Designing an antibody against a Micromonospora acetyltransferase

The target is a GNAT family acetyltransferase from Micromonospora: MPQHAVEVLVEGRDVHFRVAHGTLTLRPTMAGHQFHDHLVDEGHRRQGRGGALVAAACRWADGNRAVLLCTRPTEEALRLLRRHRFFEDRGIWWRYPAPPDPSSSPGLPPPF

The starting antibody Fv, with heavy (H:) and light (L:) chains each numbered sequentially, is: VH: DVQLQESGPSLVKPSQTLSLTCSVTGDSITSDEWSWIRKFPGNRLEYMGYVDDDDETEYNPSLKSRISITRDTSKNQYYLDLNSVTTEDTATYYCANLNYDYWGQGTLVTVSA VL: DIVLTQSPATLSVTPGNSVSLSCRASQSIGYYLHWYQQKSHESPRLLIKAANRLSSGIPSRFSGSGSGTDFTLSINSVETEDFGMYFCQQQYSELYTFGGGTKLEIK

Backbone model:
């Protein structure tokens, strides 16, 4: 079971993921949804909150067929990103959504 | 520049343990996934497994009972131990970080009586 | 276990001609398919990441296409330095796997 319940809130174009003492914000761009803020309150870091936030963002992205991207991740964030199928290309860390359910409507548009 | 260098024996007898070292310079192994891959005669590649920055591992199920990948961050090295080898383990062994396309030059290990 | 099947096993080509190499995955892997080249006596080198993203420093005559289960590596106007082995590799599951390889050789 996840150690931290994550609240998901859409405000305007941004998607916010929140736990006690932590938040992550995705902002849409032409290339995909970019990590905008990833904050865990001082004194509460390294208690699994960052992992819960990233996992929730990835689940949201899969459900919404969204590409994720992150620039300038911290070293701690890189470990979390790699667990979630992010790959590096020219300084940007990208994640494509999980393949669509075969029972769905016609195929996804090309990612490029 | 980042360099990976495999070292260890080139000849191992059946039933022994194959032990290899990957020495990494130009980057720290304290983060990321650090892998072992091997190439058999006939040019087939097999992903063997990795160790990561929490010392967690993922191993190829075909090797799971025989393989161990560990690291020593103070020496900036990581290791492959493959137990109970047979002649079918004869291969060129590579250490690698696939996320950044870092590869060692490879070391041929022959398993022969 | 995700199996990657490459075809043909061997492809003979005259330099200057163009070729396409196939990789088929046993289940959908989205775009999480990479292409590597390995020349004799060298380590593998990444050519294409995520199905169609040309890796840094790789000549533009290389390109990748496909998604899901069917992927193609194309080499436009093969040069003599291009002969060697080509492998696809998936990074969708936690256990990465390689295809069996295609040998590109001079005709």
């Amino acid at each position: 079971m996840p150690q931290h319940a994550v609240e998901v809130l859409v405000e305007g174009r941004d998607v916010h993921f929140r736990v006690a003492h932590g938040t992550l914000t995705l902002r849409p761009t032409m290339a995909g949804h970019q990590f905008h803020d990833h904050l865990v309150d001082e004194g509460h870091r390294r208690q699994g909150r960052g992992g819960a936030l990233v996992a929730a963002a990835c689940r949201w992205a899969d459900g919404n067929r969204a590409v994720l991207l992150c620039t300038r991740p911290t070293e701690e964030a890189l470990r979390l990103l790699r667990r979630h199928r992010f790959f590096e290309d020219r300084g940007i860390w990208w994640r494509y959504p999980a393949p669509p359910d075969p029972s769905s409507s016609p195929g996804l548009p090309p990612p490029f | 520049d980042v360099q990976l260098q495999e070292s260890g024996p080139s000849l191992v007898k059946p039933s022994q343990t194959l032990s290899l070292t990957c020495s990494v310079t130009g980057d720290s192994i304290t983060s990321d996934e650090w892998s072992w891959i091997r190439k058999f005669p006939g040019n087939r590649l097999e992903y063997m497994g990795y160790v990561d920055d929490d010392d967690e591992t993922e191993y190829n199920p075909s090797l799971k009972s025989r393989i161990s990948i560990t690291r020593d961050t103070s020496k900036n090295q990581y290791y492959l131990d493959l137990n109970s080898v047979t002649t079918e383990d004869t291969a060129t062994y590579y250490c690698a970080n696939l996320n950044y396309d870092y590869w060692g030059q490879g070391t041929l290990v022959t398993v022969s009586a | 276990d995700i199996v990657l099947t490459q075809s043909p096993a061997t492809l003979s080509v005259t330099p200057g001609n163009s070729v396409s190499l196939s990789c088929r995955a046993s289940q959908s892997i989205g775009y999480y398919l990479h292409w590597y080249q390995q020349k004799s006596h060298e380590s593998p080198r990444l050519l294409i990441k995520a199905a169609n993203r040309l890796s840094s420093g790789i000549p533009s005559r290389f390109s990748g296409s496909g998604s899901g289960t069917d992927f193609t590596l194309s080499i436009n106007s093969v040069e003599t330095e291009d002969f060697g082995m080509y492998f696809c590799q998936q990074q969708y599951s936690e256990l990465y796997t390689f295809g069996g390889g295609t040998k590109l050789e001079i005709k």

Every structure and binding outcome here is a computed estimate, with nothing measured.

Q: The starting design is the first reference, and its placement on the target is too uncertain to assign contacts. Are L:Gly30→Ser and L:Tyr31→Asp, in CDR-L1, worth making?

A: Probably not; binding is predicted to fall. The placement remains uncertain, so no contact explains the drop.

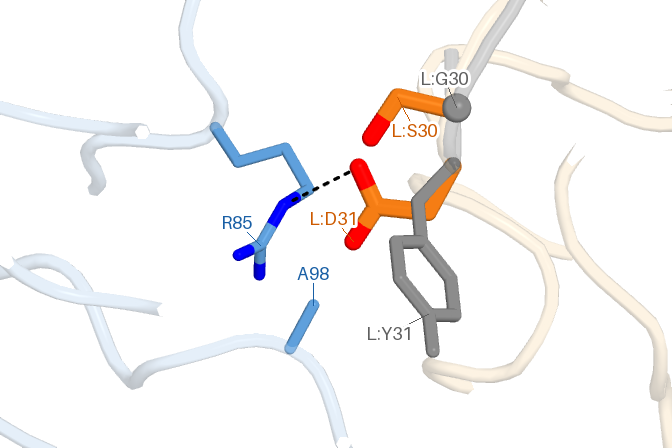
L:Gly30→Ser and L:Tyr31→Asp near target Arg85 and Ala98, with the old binder laid onto the new pose, old side chains gray, new ones orange and target residues blue. Only one of the repeated predictions is pictured each time, with dashes for its possible hydrogen bonds; the text goes by what most predictions agree on, which may be fewer bonds.

Q: H:Asp54 in CDR-H2 and L:Tyr92 in CDR-L3 also lack known partners. Would H:Asp54→Tyr with L:Tyr92→Gln make binding worse or better?

A: Worse, by prediction. No reliable pose emerges to show why, and the reference stays.

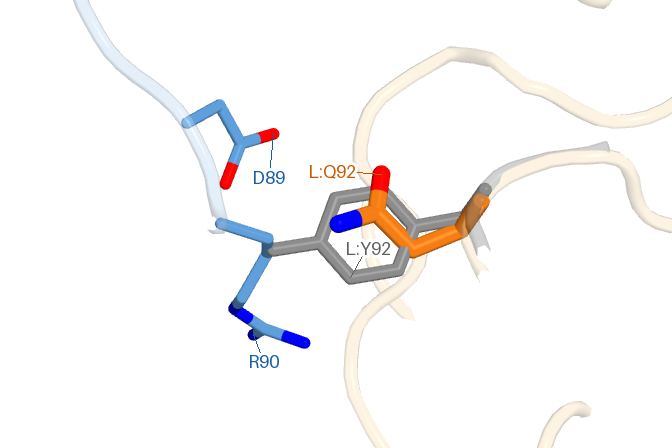
L:Tyr92→Gln near target Asp89 and Arg90, with the old binder laid onto the new pose.

Q: Should L:Tyr31→Val with L:Arg53→Phe, in CDR-L2, be avoided? Neither original residue has an assignable contact yet.

A: Yes, modelled binding drops. The pair gives up a phenol ring and a positive charge, but without a dependable pose neither loss can be blamed.

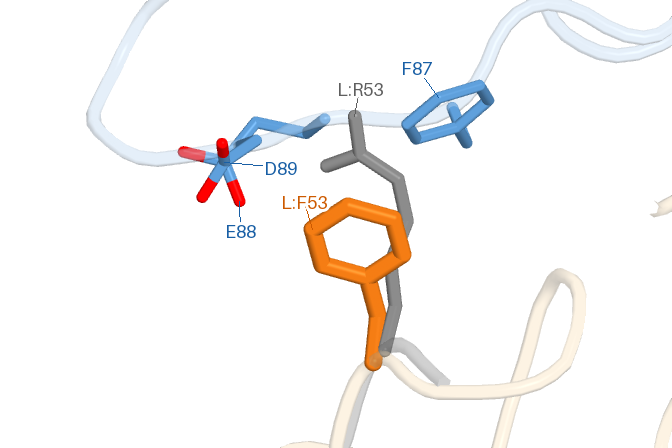
L:Arg53→Phe near target Phe87, Glu88 and Asp89, with the old binder laid onto the new pose.

Q: H:Asn99, in CDR-H3, likewise has no established partner. How does the H:Asn99→Gln variant bind compared with the reference?

A: It is predicted to bind more tightly and becomes the reference. A credible pose appears, with H:Gln99 against target Trp93. The extra methylene may help the amide reach the indole in this setting.

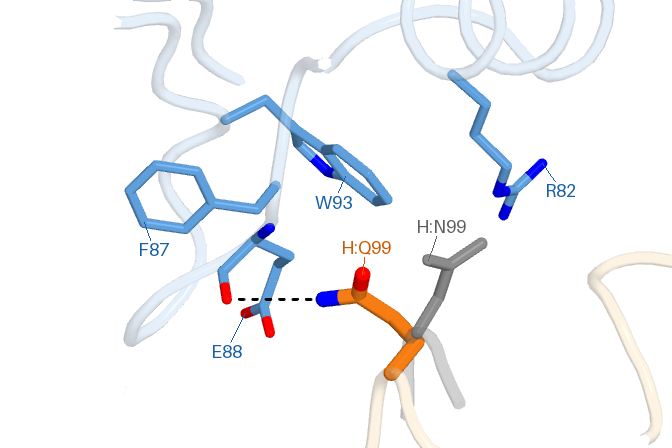
H:Asn99→Gln with target Arg82, Phe87, Glu88 and Trp93.

Q: L:Tyr32, in CDR-L1, lies against target Arg85, Phe87 and Tyr96 and hydrogen-bonds to the backbones of Arg85 and Tyr96. True or false: the L:Tyr32→Glu variant binds less tightly than the reference.

A: True; predicted binding is much weaker, and the pose becomes unreliable. Glutamate might seem suited to a nearby arginine, but it probably cannot replace a ring that both packs among aromatics and presents a hydroxyl to the backbone.

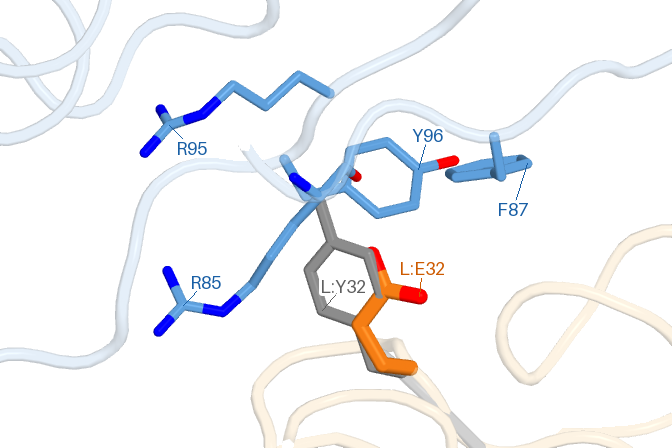
L:Tyr32→Glu with target Arg85, Phe87, Arg95 and Tyr96, the variant laid onto the earlier pose.

Q: Neither H:Glu56 in CDR-H2 nor H:Leu98 in CDR-H3 touches the target consistently. If H:Glu56→Asp and H:Leu98→Tyr were adopted, would they be worth keeping?

A: Yes, computed binding improves greatly, and both enter the reference. H:Tyr98 packs against target Arg82 and Trp93 and hydrogen-bonds to the backbones of Arg82 and Phe86. H:Glu33 now meets Arg82, while H:Gln99 leaves Trp93 and L:Lys49 leaves Phe87. Since H:Asp56 makes no lasting contact, the tyrosine's ring and hydroxyl are the likelier cause, though neither substitution is tested alone.

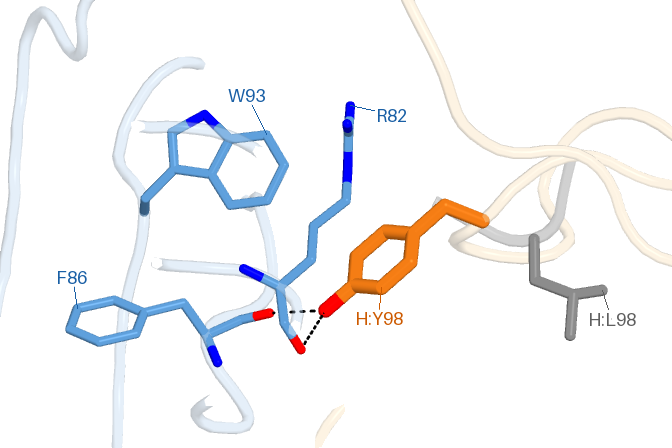
H:Leu98→Tyr with target Arg82, Phe86 and Trp93, the old binder laid onto the new pose.

Q: H:Glu33, in CDR-H1, rests on target Arg82. L:Arg53 packs against target Phe87 and Trp94, forms a salt bridge with Asp89 and hydrogen-bonds to Tyr96. Are H:Glu33→Leu and L:Arg53→Lys worthwhile?

A: Probably not; a large fall in binding is predicted. H:Leu33 still meets Arg82, but L:Lys53 keeps only packing, on Phe87 and Asp89. L:Lys49 takes up a salt bridge with Asp89, while H:Tyr98 loses its bond to Phe86 and L:Tyr32 its contact with Phe87. Lysine may be a poor stand-in for the flat, multiply bonding guanidinium, and removing an acid beside Arg82 could also cost.

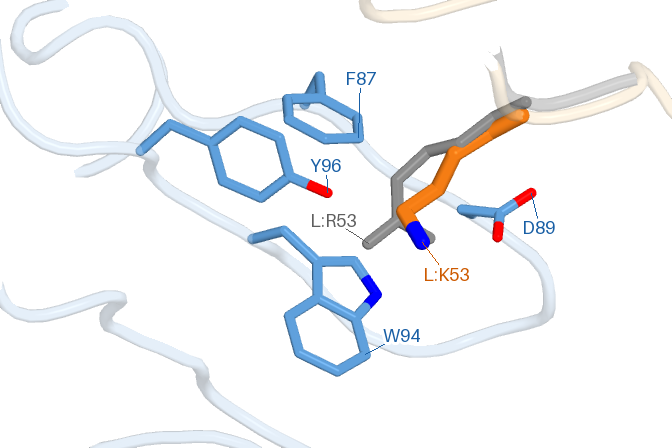
L:Arg53→Lys with target Phe87, Asp89, Trp94 and Tyr96.

Q: L:Ser28 in CDR-L1 touches target Pro99, and L:Ala50 in CDR-L2 sits against target Phe87 and Tyr96. Would L:Ser28→Ala with L:Ala50→Trp make binding worse or better?

A: Much worse in the prediction, with no trustworthy pose left. An indole plausibly overfills the space a methyl occupies, although the serine's loss may contribute.

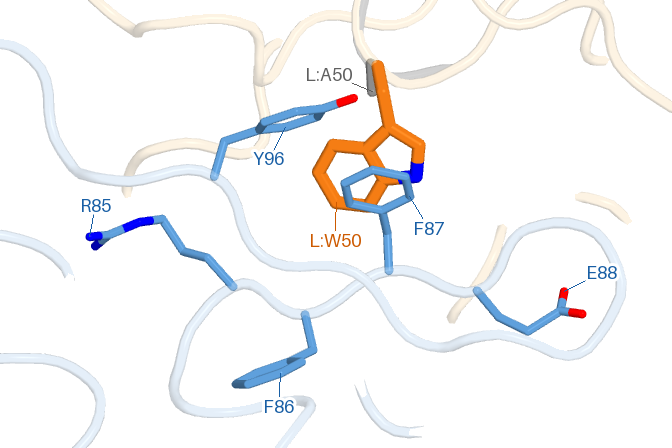
L:Ala50→Trp with target Arg85, Phe86, Phe87, Glu88 and Tyr96, the variant laid onto the earlier pose.

Q: The framework residue L:Lys49 hydrogen-bonds to the backbone of target Glu88 and lies against Asp89. Should L:Lys49→Trp be avoided?

A: Yes, predicted binding drops sharply and the placement turns uncertain. These two acids probably suit a slender, positive side chain far better than a bulky neutral ring.

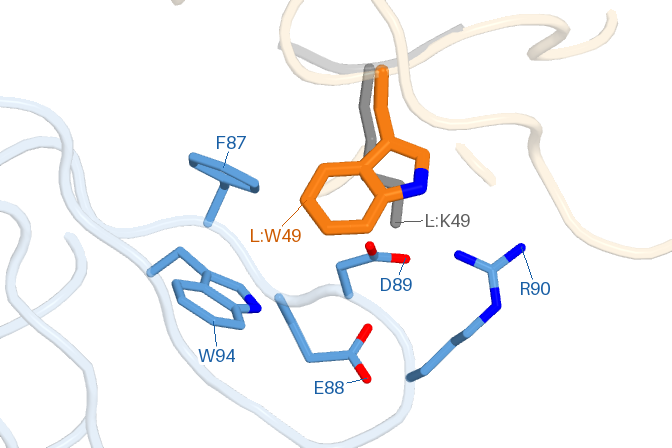
L:Lys49→Trp with target Phe87, Glu88, Asp89, Arg90 and Trp94, the variant laid onto the earlier pose.

Q: L:Gly30 grazes target Pro99, and L:Tyr31 packs against target Tyr96. How does a variant with L:Gly30→Glu and L:Tyr31→Phe compare with the reference?

A: It is expected to bind far more weakly and has no dependable pose. Phenylalanine preserves the ring, so added bulk and charge in place of glycine are the more obvious suspects, but the missing hydroxyl cannot be excluded.

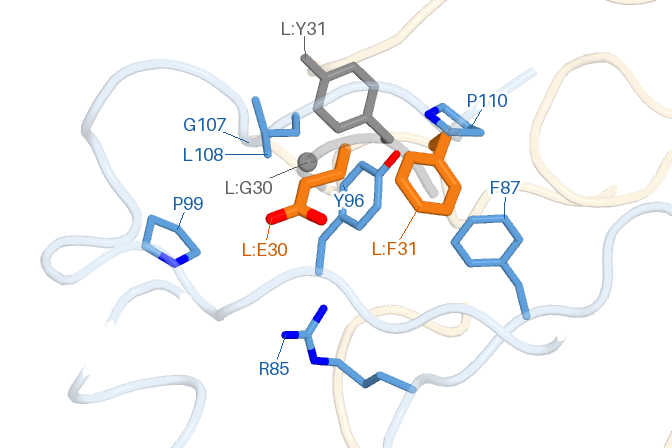
L:Gly30→Glu and L:Tyr31→Phe with target Arg85, Phe87, Tyr96, Pro99, Gly107, Leu108 and Pro110.

Q: L:Arg53 engages target Phe87, Asp89, Trp94 and Tyr96, while L:Tyr92 covers target Arg85, Ala98 and Pro99. True or false: L:Arg53→Pro with L:Tyr92→Ser weakens binding.

A: True; modelled binding falls steeply, and the pose is no longer credible. Both replacements are probably too short to maintain these contacts, and proline also removes a charge and constrains the loop.

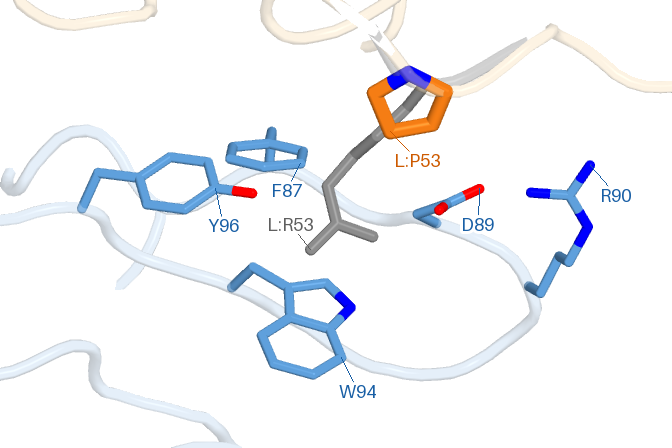
L:Arg53→Pro with target Phe87, Asp89, Arg90, Trp94 and Tyr96, the variant laid onto the earlier pose.

Q: H:Asp54 rests against target Arg79, and L:Gly30 just brushes target Pro99. Would H:Asp54→Glu and L:Gly30→Thr be worth keeping?

A: No, predicted binding declines greatly. Yet H:Glu54 adds salt bridges to target Arg79 and Arg83, and L:Thr30 packs against Ala98 and Pro99. L:Leu54 loses a backbone hydrogen bond to target Arg90, but the contacts hardly explain so large a drop. Glycine's compactness or flexibility may matter, since all three pairs replacing it fare worse.

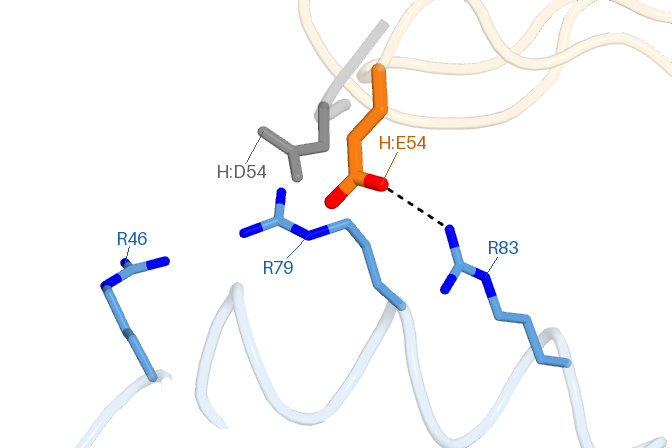
H:Asp54→Glu with target Arg46, Arg79 and Arg83.

Q: H:Ser31 in CDR-H1 skims target Arg82, and H:Asp52 in CDR-H2 forms a salt bridge with target Arg79. Are H:Ser31→Thr and H:Asp52→Arg worth it?

A: Probably not; the predicted loss is large. The pose shifts, and H:Thr31 only brushes target Glu75, Arg79 and Arg82. H:Arg52 bonds to the Arg79 backbone but presses against the like-charged Arg83, while H:Asp54 leaves Arg79 and L:Tyr32 leaves Phe87. Reversing a charge beside this arginine-rich helix is the likely problem.

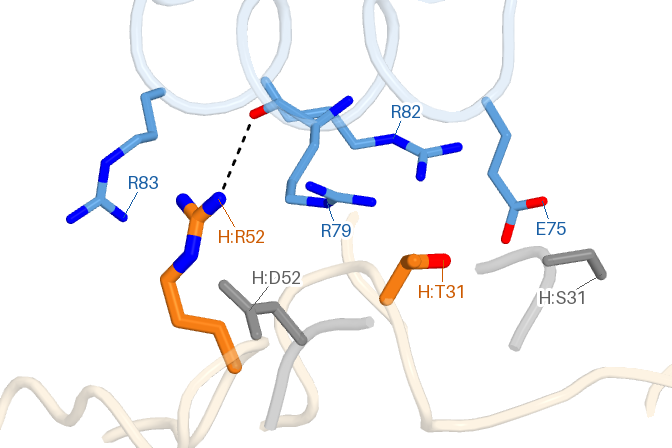
H:Ser31→Thr and H:Asp52→Arg with target Glu75, Arg79, Arg82 and Arg83.

Q: H:Gln99 now packs against target Phe87 and Glu88 and hydrogen-bonds to the Glu88 backbone. L:Gln91, in CDR-L3, grazes target Arg85. Would H:Gln99→Asn with L:Gln91→Arg make binding worse or better?

A: Better, by prediction, and this variant becomes the reference. H:Asn99 only skims Phe87, Glu88 and Trp93, and L:Arg91 still just grazes Arg85. L:Lys49 gains a salt bridge to target Asp89, while H:Asp54 leaves Arg79. The contacts do not clearly explain the gain. Glutamine's earlier advantage may have depended on its neighbors, or L:Arg91 may outweigh its loss.

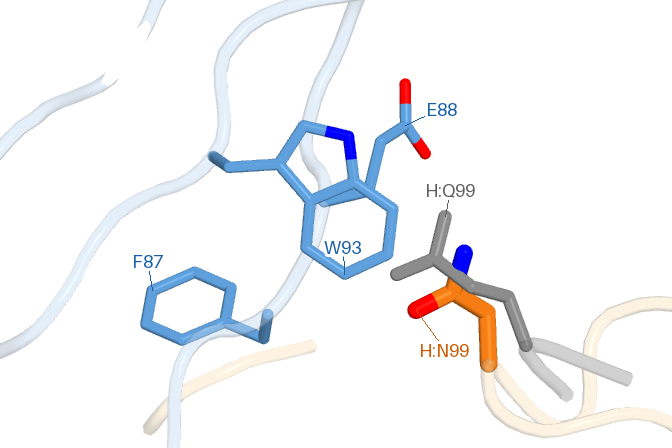
H:Gln99→Asn with target Phe87, Glu88 and Trp93.

Q: L:Ser55 in CDR-L2 lightly touches target Arg90, and L:Leu95 in CDR-L3 has no consistent partner. Should L:Ser55→Glu with L:Leu95→Pro be avoided?

A: Not necessarily; the pair is predicted to be about neutral, and the reference stands. L:Pro95 makes no lasting contact. L:Glu55 lies near the like-charged target Asp89, and L:Lys49 loses its salt bridge there, apparently at little net cost.

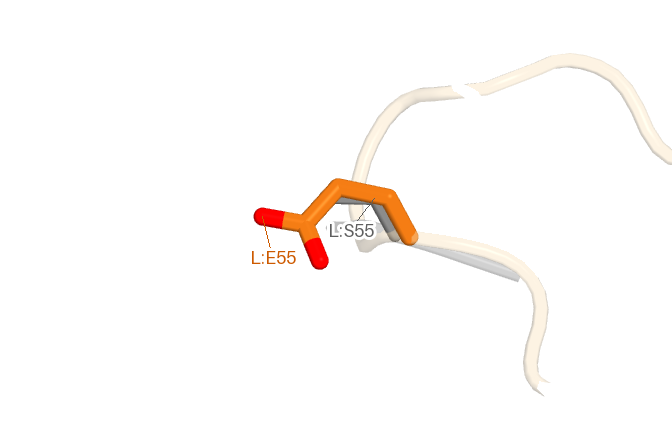
L:Ser55→Glu, with no target residue close enough to be drawn.

The best design carries H:Glu56→Asp, H:Leu98→Tyr and L:Gln91→Arg, with H:Asn99 restored. It has a confidently modelled interface and is predicted to bind far better than the start: VH: DVQLQESGPSLVKPSQTLSLTCSVTGDSITSDEWSWIRKFPGNRLEYMGYVDDDDDTEYNPSLKSRISITRDTSKNQYYLDLNSVTTEDTATYYCANYNYDYWGQGTLVTVSA VL: DIVLTQSPATLSVTPGNSVSLSCRASQSIGYYLHWYQQKSHESPRLLIKAANRLSSGIPSRFSGSGSGTDFTLSINSVETEDFGMYFCQQRYSELYTFGGGTKLEIK

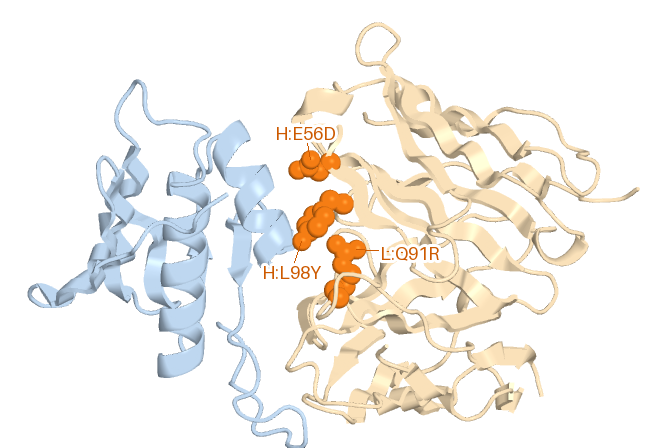
The whole final complex, with the target pale blue, the binder pale orange and side chains differing from the start as orange spheres.

The predictions favor tyrosines that combine packing with hydrogen bonds to the target backbone: H:Tyr98 at target Arg82, Phe86 and Trp93, and L:Tyr32 at target Arg85, Phe87 and Tyr96. L:Tyr31 and L:Tyr92 extend the packing across target Tyr96, Ala98 and Pro99. Target Glu88 and Asp89 appear to want positive partners, supplied by L:Lys49 and L:Arg53, with the arginine also lying against Phe87 and Trp94. The helix bearing target Arg79, Arg82 and Arg83 suits acids, with H:Glu33 and L:Glu94 forming salt bridges to Arg83 and H:Asp53 resting on Arg79.

The predictions argue against replacing L:Tyr32 with an acid or L:Lys49 with a bulky ring. Less directly, because the evidence comes from paired substitutions, they disfavor enlarging L:Gly30 or L:Ala50, replacing L:Arg53, and putting a positive charge at H:52. Extra salt bridges alone do not ensure better predicted binding.